# Shaping a miniprotein binder for a Microviridae nonstructural protein

Our target is a nonstructural protein from Microviridae sp., possibly just one domain of it: MKNVYVIRDEVSGECGDFFCLPSDAVLSRSLASTVAMVDDVEILARMRDSVVYQIAVTGESDSGLPYIEMLPAPRLAFRVSNSFSLSKEAKSDA

Our starting binder is this: SSELLKDYEKLKAVLFPMSDGEYQIIALFRKFDEKEGKELYKLVRDKFSKDYNLKKITIYNYEDIEGIKVKSFVDNLRNN

Here is the predicted structure of the unmutated complex.
């Protein structure tokens, strides 16, 4: 069973593509790896404005057929900024 | 077309509010080709436009969803 996520830009309200991953932690780890490869400050700022929502769960039936079940409402999973590597900034100066 | 109507009856969608009283709707369907995708777009639009001011309609094949990589999020930001 896996979770279906979208990432919503909270400034525009627009959602991007879907991601199908086993857990919030797996998505957060993948985002952290992706953030580490981004060196454009404008892109990082837009990522900081973004929130991860879970919209569905998916899996396979006993017969091996895929299924999807939408949540009653999107679940706010975590902010994309939680996935940033903030070693120096997170340490002391807030 | 009758197969599309069966998918319409099992419509799996979520609404996200956008700014200015507008909405984005995200709909997930089983496998479809480009022609079927255009018809599904119209069905979703017609079903929800009566009650909602739709700015964006996203229709996706949930059987292919595992092929989408997280880096596409960054690519989408670059193209916006």
């Amino acid at each position: 069973m896996k979770n279906v996520y979208v990432i919503r830009d909270e400034v525009s309200g627009e959602c991007g593509d879907f991601f199908c991953l086993p857990s919030d932690a797996v998505l957060s780890r993948s985002l952290a790896s992706t953030v580490a490869m981004v060196d454009d400050v404008e892109i990082l700022a837009r990522m900081r404005d973004s929130v991860v929502y879970q919209i569905a769960v998916t899996g396979e039936s006993d017969s091996g057929l895929p299924y999807i079940e939408m949540l009653p409402a999107p679940r706010l999973a975590f902010r994309v900024s939680n996935s940033f590597s903030l070693s120096k900034e997170a340490k002391s100066d807030a | 077309s009758s197969e599309l109507l069966k998918d319409y009856e099992k419509l799996k969608a979520v609404l996200f509010p956008m700014s200015d009283g507008e909405y984005q709707i995200i709909a997930l369907f089983r496998k479809f080709d480009e022609k079927e995708g255009k018809e599904l777009y119209k069905l979703v639009r017609d079903k929800f436009s009566k009650d909602y001011n739709l700015k964006k309609i996203t229709i996706y094949n949930y059987e292919d969803i595992e092929g989408i990589k997280v880096k596409s999020f960054v690519d989408n930001l670059r193209n916006n």

Every structure and binding outcome here comes from computation, and nothing has been measured.

## The binder's strands and final loop

We begin with Lys71Met + Asp75Asn, in the binder's fourth strand and the loop beyond. The starting design has no reliable placement on the target, so we can't say what the old residues touch. What this pair does, basically, is boost predicted binding, and the variant becomes our incumbent, the best design so far. Met71 grazes target Thr34, while Asn75 has no lasting contact, which is too little to explain the gain.

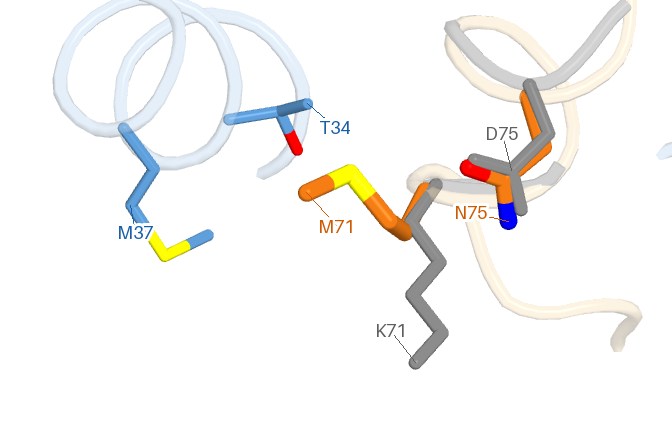
Lys71Met + Asp75Asn near target Thr34 and Met37, with old side chains gray, new ones orange and target residues blue. Dashes in these pictures mark polar contacts in a single prediction; the text goes by what most predictions agree on, which may be fewer bonds.

Next comes Lys50Ala + Lys56Arg + Asn61Glu. Binder Lys50, in the helix, and Asn61, in the third strand, have no regular partners. Lys56, on that same strand, forms a salt bridge with target Glu14 and a hydrogen bond to the Cys15 backbone. Here's what the trio does: it sharply lowers predicted affinity. The model can no longer place the binder confidently. Arginine keeps the charge but changes the geometry, so I suspect position 56, though the other swaps may contribute.

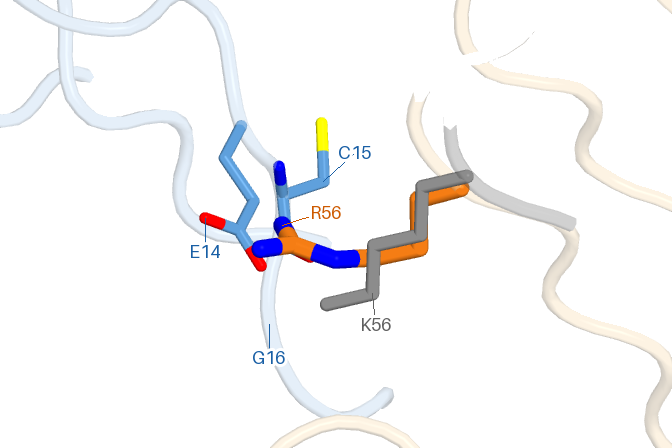
Lys56Arg laid onto the earlier design's pose, beside target Glu14, Cys15 and Gly16.

Now take Ser19Ile + Tyr60Gly + Asn76Asp. In the binder's first strand, Ser19 brushes target Ser12; in the third, Tyr60 rests on target Phe18; and loop residue Asn76 grazes target Gly16. With these swaps, the binder likely ranks above the incumbent, and we keep them all.

The pose shifts. Ile19 packs against target Ser12, and their backbones hydrogen-bond, while Gly60 and Asp76 lack steady contacts. Binder Thr58 now meets target Phe18, and binder Ile68 reaches Val4 and Cys20. Isoleucine may stabilize the strand, and removing tyrosine may make room, but we can't divide the credit.

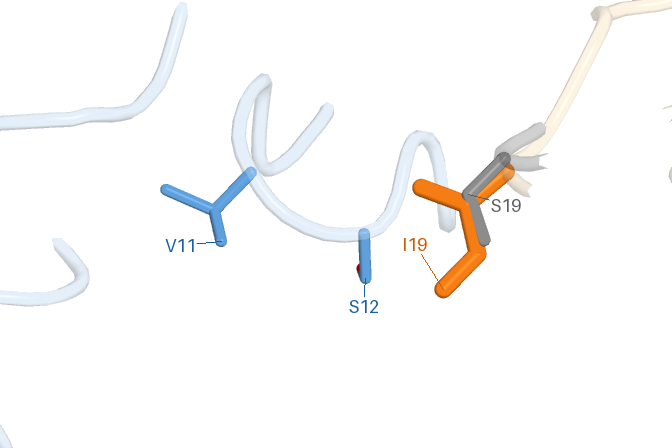
Ser19Ile beside target Val11 and Ser12.

## Around the target's Glu14 and Cys15

Consider Gln24Trp + Lys56Ile + Tyr62Thr. Gln24, in the binder's second strand, lies against target Cys15 and hydrogen-bonds to its backbone, which Lys56 also holds. Binder loop residue Tyr62 sits on target Ile68. What these swaps do is cut predicted binding steeply. Trp24 spreads over target Val6, Cys15 and Phe18, and Thr62 still reaches Ile68, but the salt bridge and both hydrogen bonds are gone. Extra nonpolar packing apparently can't replace them.

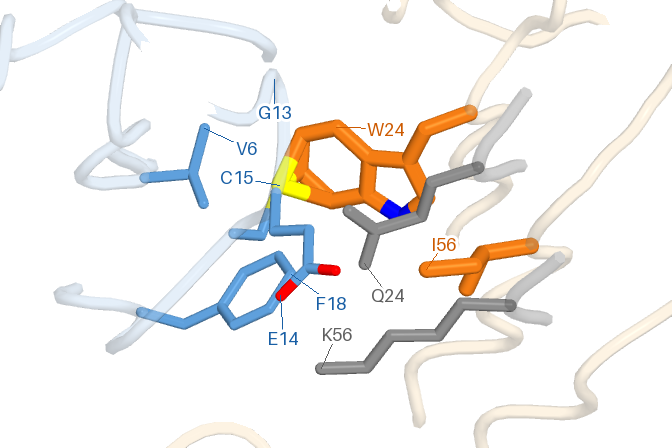
Gln24Trp + Lys56Ile among target Val6, Gly13, Glu14, Cys15 and Phe18.

In Gln24Trp + Val70Pro, we keep Lys56 and change Gln24 along with Val70, which leans on target Phe18 from the binder's fourth strand. Here's the effect: predicted affinity falls a long way. No dependable pose emerges. Tryptophan lacks glutamine's amide, and proline can disrupt a strand, so either could be responsible.

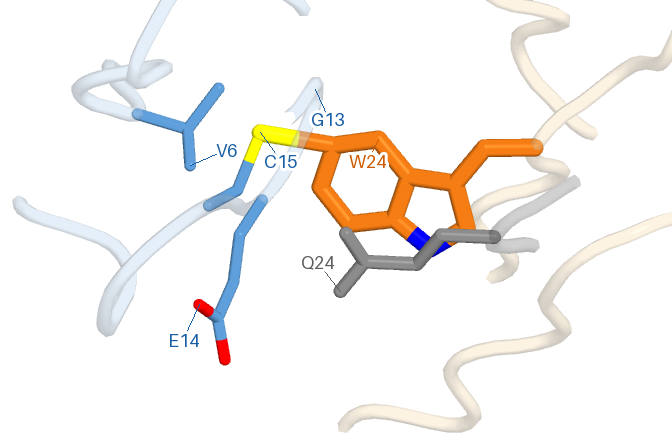
Gln24Trp with target Val6, Gly13, Glu14 and Cys15.

What about Gln24Tyr alone, replacing that same partner of the target's Cys15 backbone? The binder likely ranks far below the incumbent. Tyr24 still touches Cys15, but without the hydrogen bond. The pose moves, and binder Lys56 loses its own bond to that backbone. Because this is a single swap, we can blame position 24: the site seems to need a well-placed hydrogen-bonding group more than a ring.

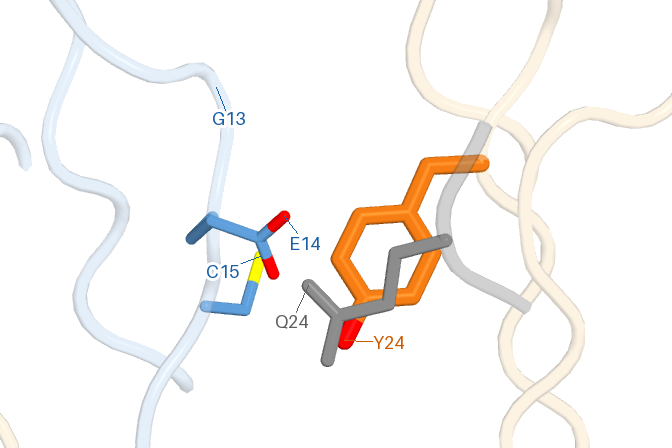
Gln24Tyr beside target Gly13, Glu14 and Cys15.

Gln24Glu + Lys56Arg gives both partners of the Cys15 backbone a close chemical relative. What that does, basically, is greatly weaken predicted binding. Glu24 stays against target Cys15 and Arg56 keeps the Glu14 salt bridge, yet neither bonds to the backbone. Glutamate can't donate a hydrogen bond as glutamine does, and arginine's broader tip may fit poorly. Charge pairing alone seems insufficient.

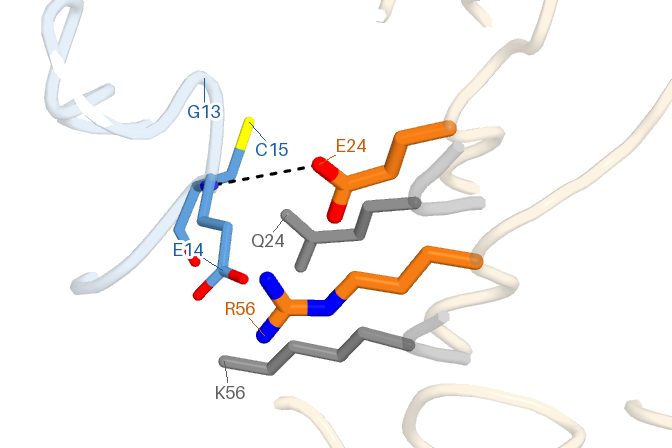
Gln24Glu + Lys56Arg with target Gly13, Glu14 and Cys15.

## The binder's loop and its neighboring strands

Gln24Val + Tyr62Leu + Ile65Gln changes the Cys15 partner again, plus two binder loop residues: Tyr62, on target Ile68, and Ile65, on target Thr58 and Gly59. Here's what it does to this binder: it lowers predicted affinity severely. The placement becomes uncertain. Valine's side chain can't hydrogen-bond, which fits the other swaps at 24, but weaker loop packing could matter too.

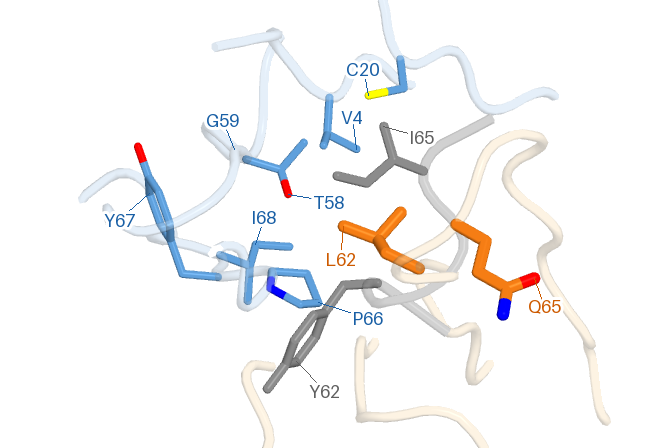
Tyr62Leu + Ile65Gln laid onto the earlier design's pose, near target Val4, Cys20, Thr58, Gly59 and Pro66 through Ile68.

Staying in that loop, Glu66Gln changes a binder residue with no steady target partner. With it, the binder likely ranks above the incumbent, so we carry it forward. Gln66 only skims target Lys2 and Cys20. Nearby, binder Tyr62 gains target Pro66 as binder Glu63 loses its packing there, and binder Ile68 gains Phe18. Perhaps removing a charge lets this acidic loop settle against a nonpolar surface.

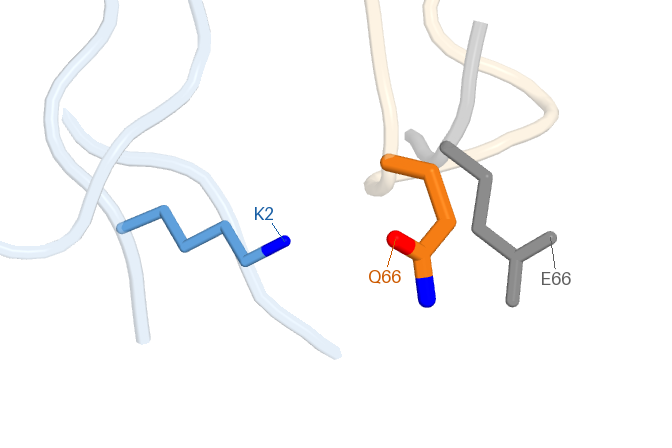
Glu66Gln near target Lys2.

Then we have Gly60Tyr + Gly67Asn + Lys69Pro. Binder Gly60 and the fourth strand's Lys69 have no lasting contacts, and Gly67, in the loop, just brushes target Cys20. What this combination does is reduce predicted binding heavily. Tyr60 hydrogen-bonds to target Asp17 and packs on Phe18, Asn67 has no steady partner, and Pro69 grazes Phe19. But the pose shifts, and binder Arg30, Lys56 and Thr58 lose packing. The new contacts may be displacing more useful ones.

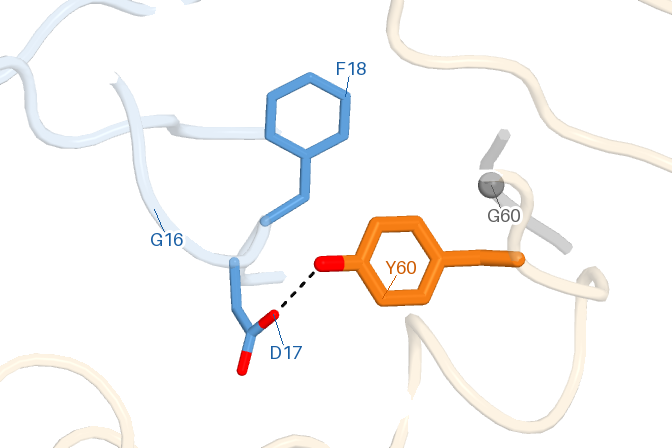
Gly60Tyr with target Gly16, Asp17 and Phe18.

## The first strand and the target's Arg8

Ala13Met + Pro17Thr alters the binder's first strand, where Ala13 lightly touches target Met70 and Pro17's backbone hydrogen-bonds to target Arg8. Here's the result: expected affinity drops sharply. The binder has no convincing pose. Proline may hold the backbone in shape for that bond, or methionine may crowd the interface; we can't tell which.

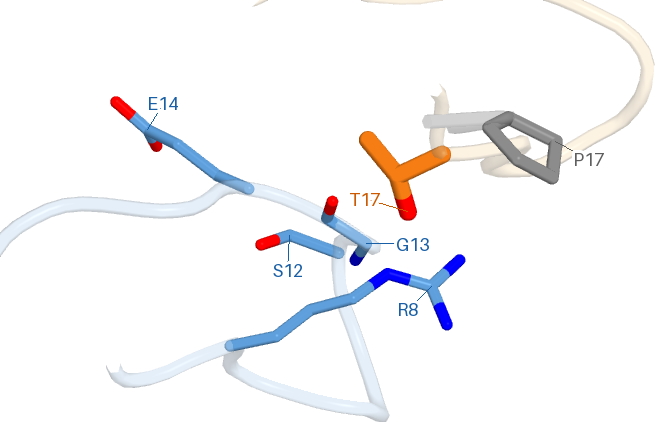
Pro17Thr laid onto the earlier design's pose, near target Arg8, Ser12, Gly13 and Glu14.

## Around the target's Phe18 and Cys20

Gly60Tyr + Ile68Gln changes the noncontacting glycine and the binder loop isoleucine that covers target Phe18 and Cys20. With this pair, the binder likely ranks far below the incumbent. Tyr60 again engages target Asp17 and Phe18, while Gln68 merely skims Asp17 through Phe19. In the shifted pose, binder Thr58 leaves Phe18, and binder Asp76 approaches target Asp17, where like charges may repel.

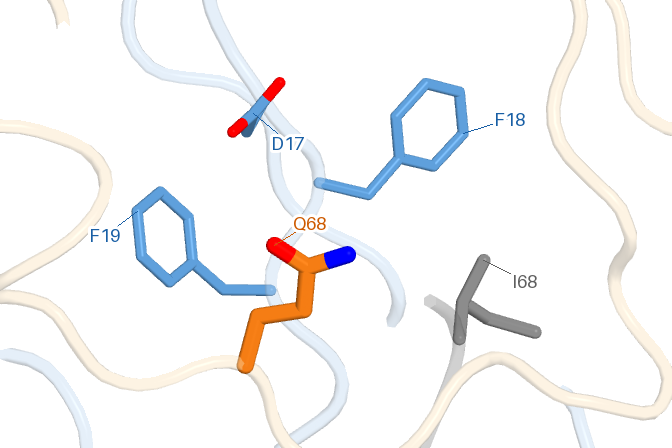
Ile68Gln, with the old binder laid onto the new pose, beside target Asp17, Phe18 and Phe19.

Gly60Tyr + Lys69Pro keeps binder Ile68 and changes only residues without steady contacts. What it does, basically, is take a large bite out of predicted binding. Tyr60 lands on target Phe18 and Pro69 brushes Phe19. Again the binder moves, pulling its Thr58 off Phe18 and its Arg30 off Pro66. The ring may be intruding, though proline could also distort the strand.

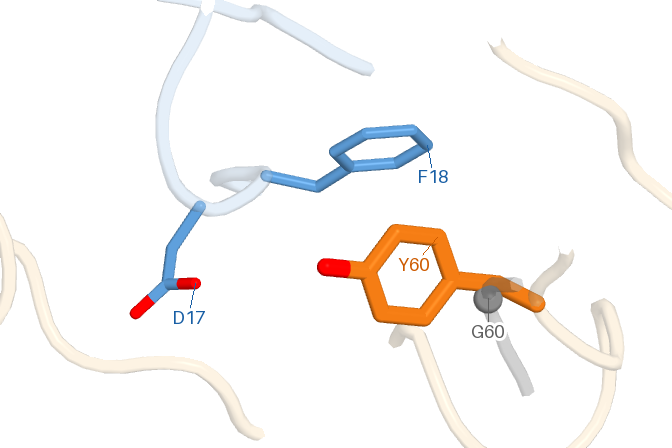
Gly60Tyr beside target Asp17 and Phe18.

Now try Glu22Met + Gly60Tyr + Ile68Gln. Glu22, in the binder's second strand, has no regular partner, like Gly60, while Ile68 covers target Phe18 and Cys20. Here's what these do: they lower predicted affinity a great deal. Met22 finds no partner either, Tyr60 hardly touches the target, and Gln68 moves onto target Phe19. Binder Lys55 takes over the Glu14 salt bridge from Lys56, suggesting the interface has slid out of alignment.

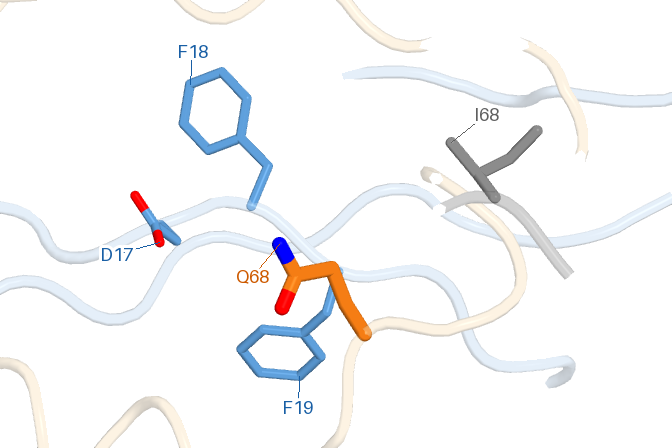
Ile68Gln, with the old binder laid onto the new pose, near target Asp17, Phe18 and Phe19.

And Ile68Gln by itself, changing only that cover for Phe18 and Cys20? The binder likely ranks below the incumbent. Gln68 just grazes target Phe19 and Cys20, the pose shifts, and binder Ile65 loses target Gly59 and Glu60. A polar amide probably suits this nonpolar patch poorly. The drop is smaller than with Gly60Tyr included, suggesting the tyrosine carries its own cost.

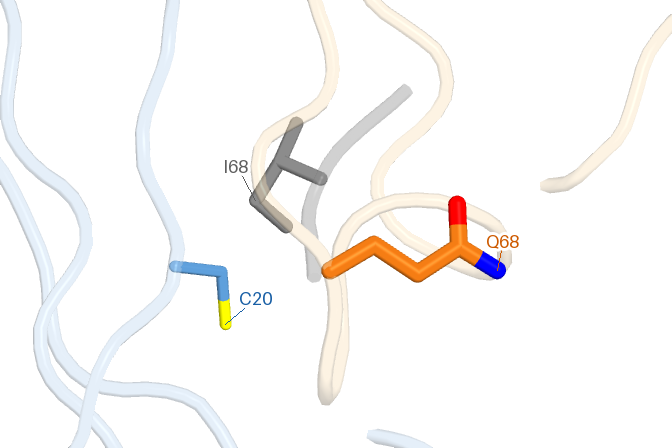
Ile68Gln, with the old binder laid onto the new pose, beside target Cys20.

## The patch at the target's Ile55, Met70 and Pro74

Glu3Lys + Val14Ile + Glu63Asp touches separate parts of the binder. Glu3, near its start, has no steady contact; Val14, in the first strand, nestles against target Ile55, Met70 and Pro74; and loop residue Glu63 brushes target Pro66. What these swaps do is reduce predicted binding substantially. Ile14 keeps valine's partners, while Lys3 and Asp63 have none. Elsewhere, binder Lys12 and Ile65 lose packing, and binder Asp64 nears target Glu60. Crowding or repulsion could contribute, but the contacts don't single out a cause.

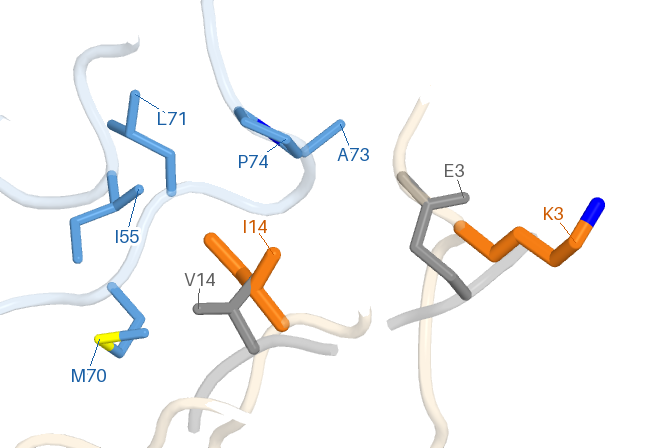
Val14Ile + Glu3Lys, with target Ile55, Met70, Leu71, Ala73 and Pro74.

## What this target wants

Our best design carries Ser19Ile, Tyr60Gly, Glu66Gln, Lys71Met, Asp75Asn and Asn76Asp. It has a confidently modelled interface and is predicted to bind far better than the start.

Its sequence is: SSELLKDYEKLKAVLFPMIDGEYQIIALFRKFDEKEGKELYKLVRDKFSKDYNLKKITIGNYEDIQGIKVMSFVNDLRNN

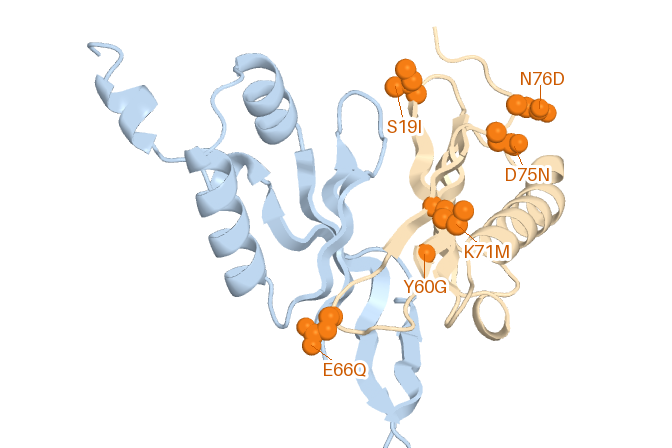
The final complex, with the target pale blue, the binder pale orange and side chains that differ from the start as orange spheres.

The predictions favor precise polar contacts at the target's Glu14 and Cys15: binder Gln24 and Lys56 bonding to the backbone, with the lysine also supplying a salt bridge. The evidence is cleanest for Gln24, since Lys56 never changes alone. Beside them, the backbones of binder Pro17 and Ile19 hold target Arg8 and Ser12.

Around that, the models favor nonpolar packing. Binder Val14 and Phe16 cover the patch around target Ile55 and Pro74, although Phe16 goes untested. Binder Ile26, Thr58, Ile68 and Val70 gather on target Phe18, and binder Tyr62 and Ile65 meet target Pro66.

Finally, the predictions favor glycine over tyrosine at binder position 60, and neutral glutamine over glutamate at 66. They argue against a ring at 24, a polar amide at 68 and, more tentatively, new prolines in the fourth strand.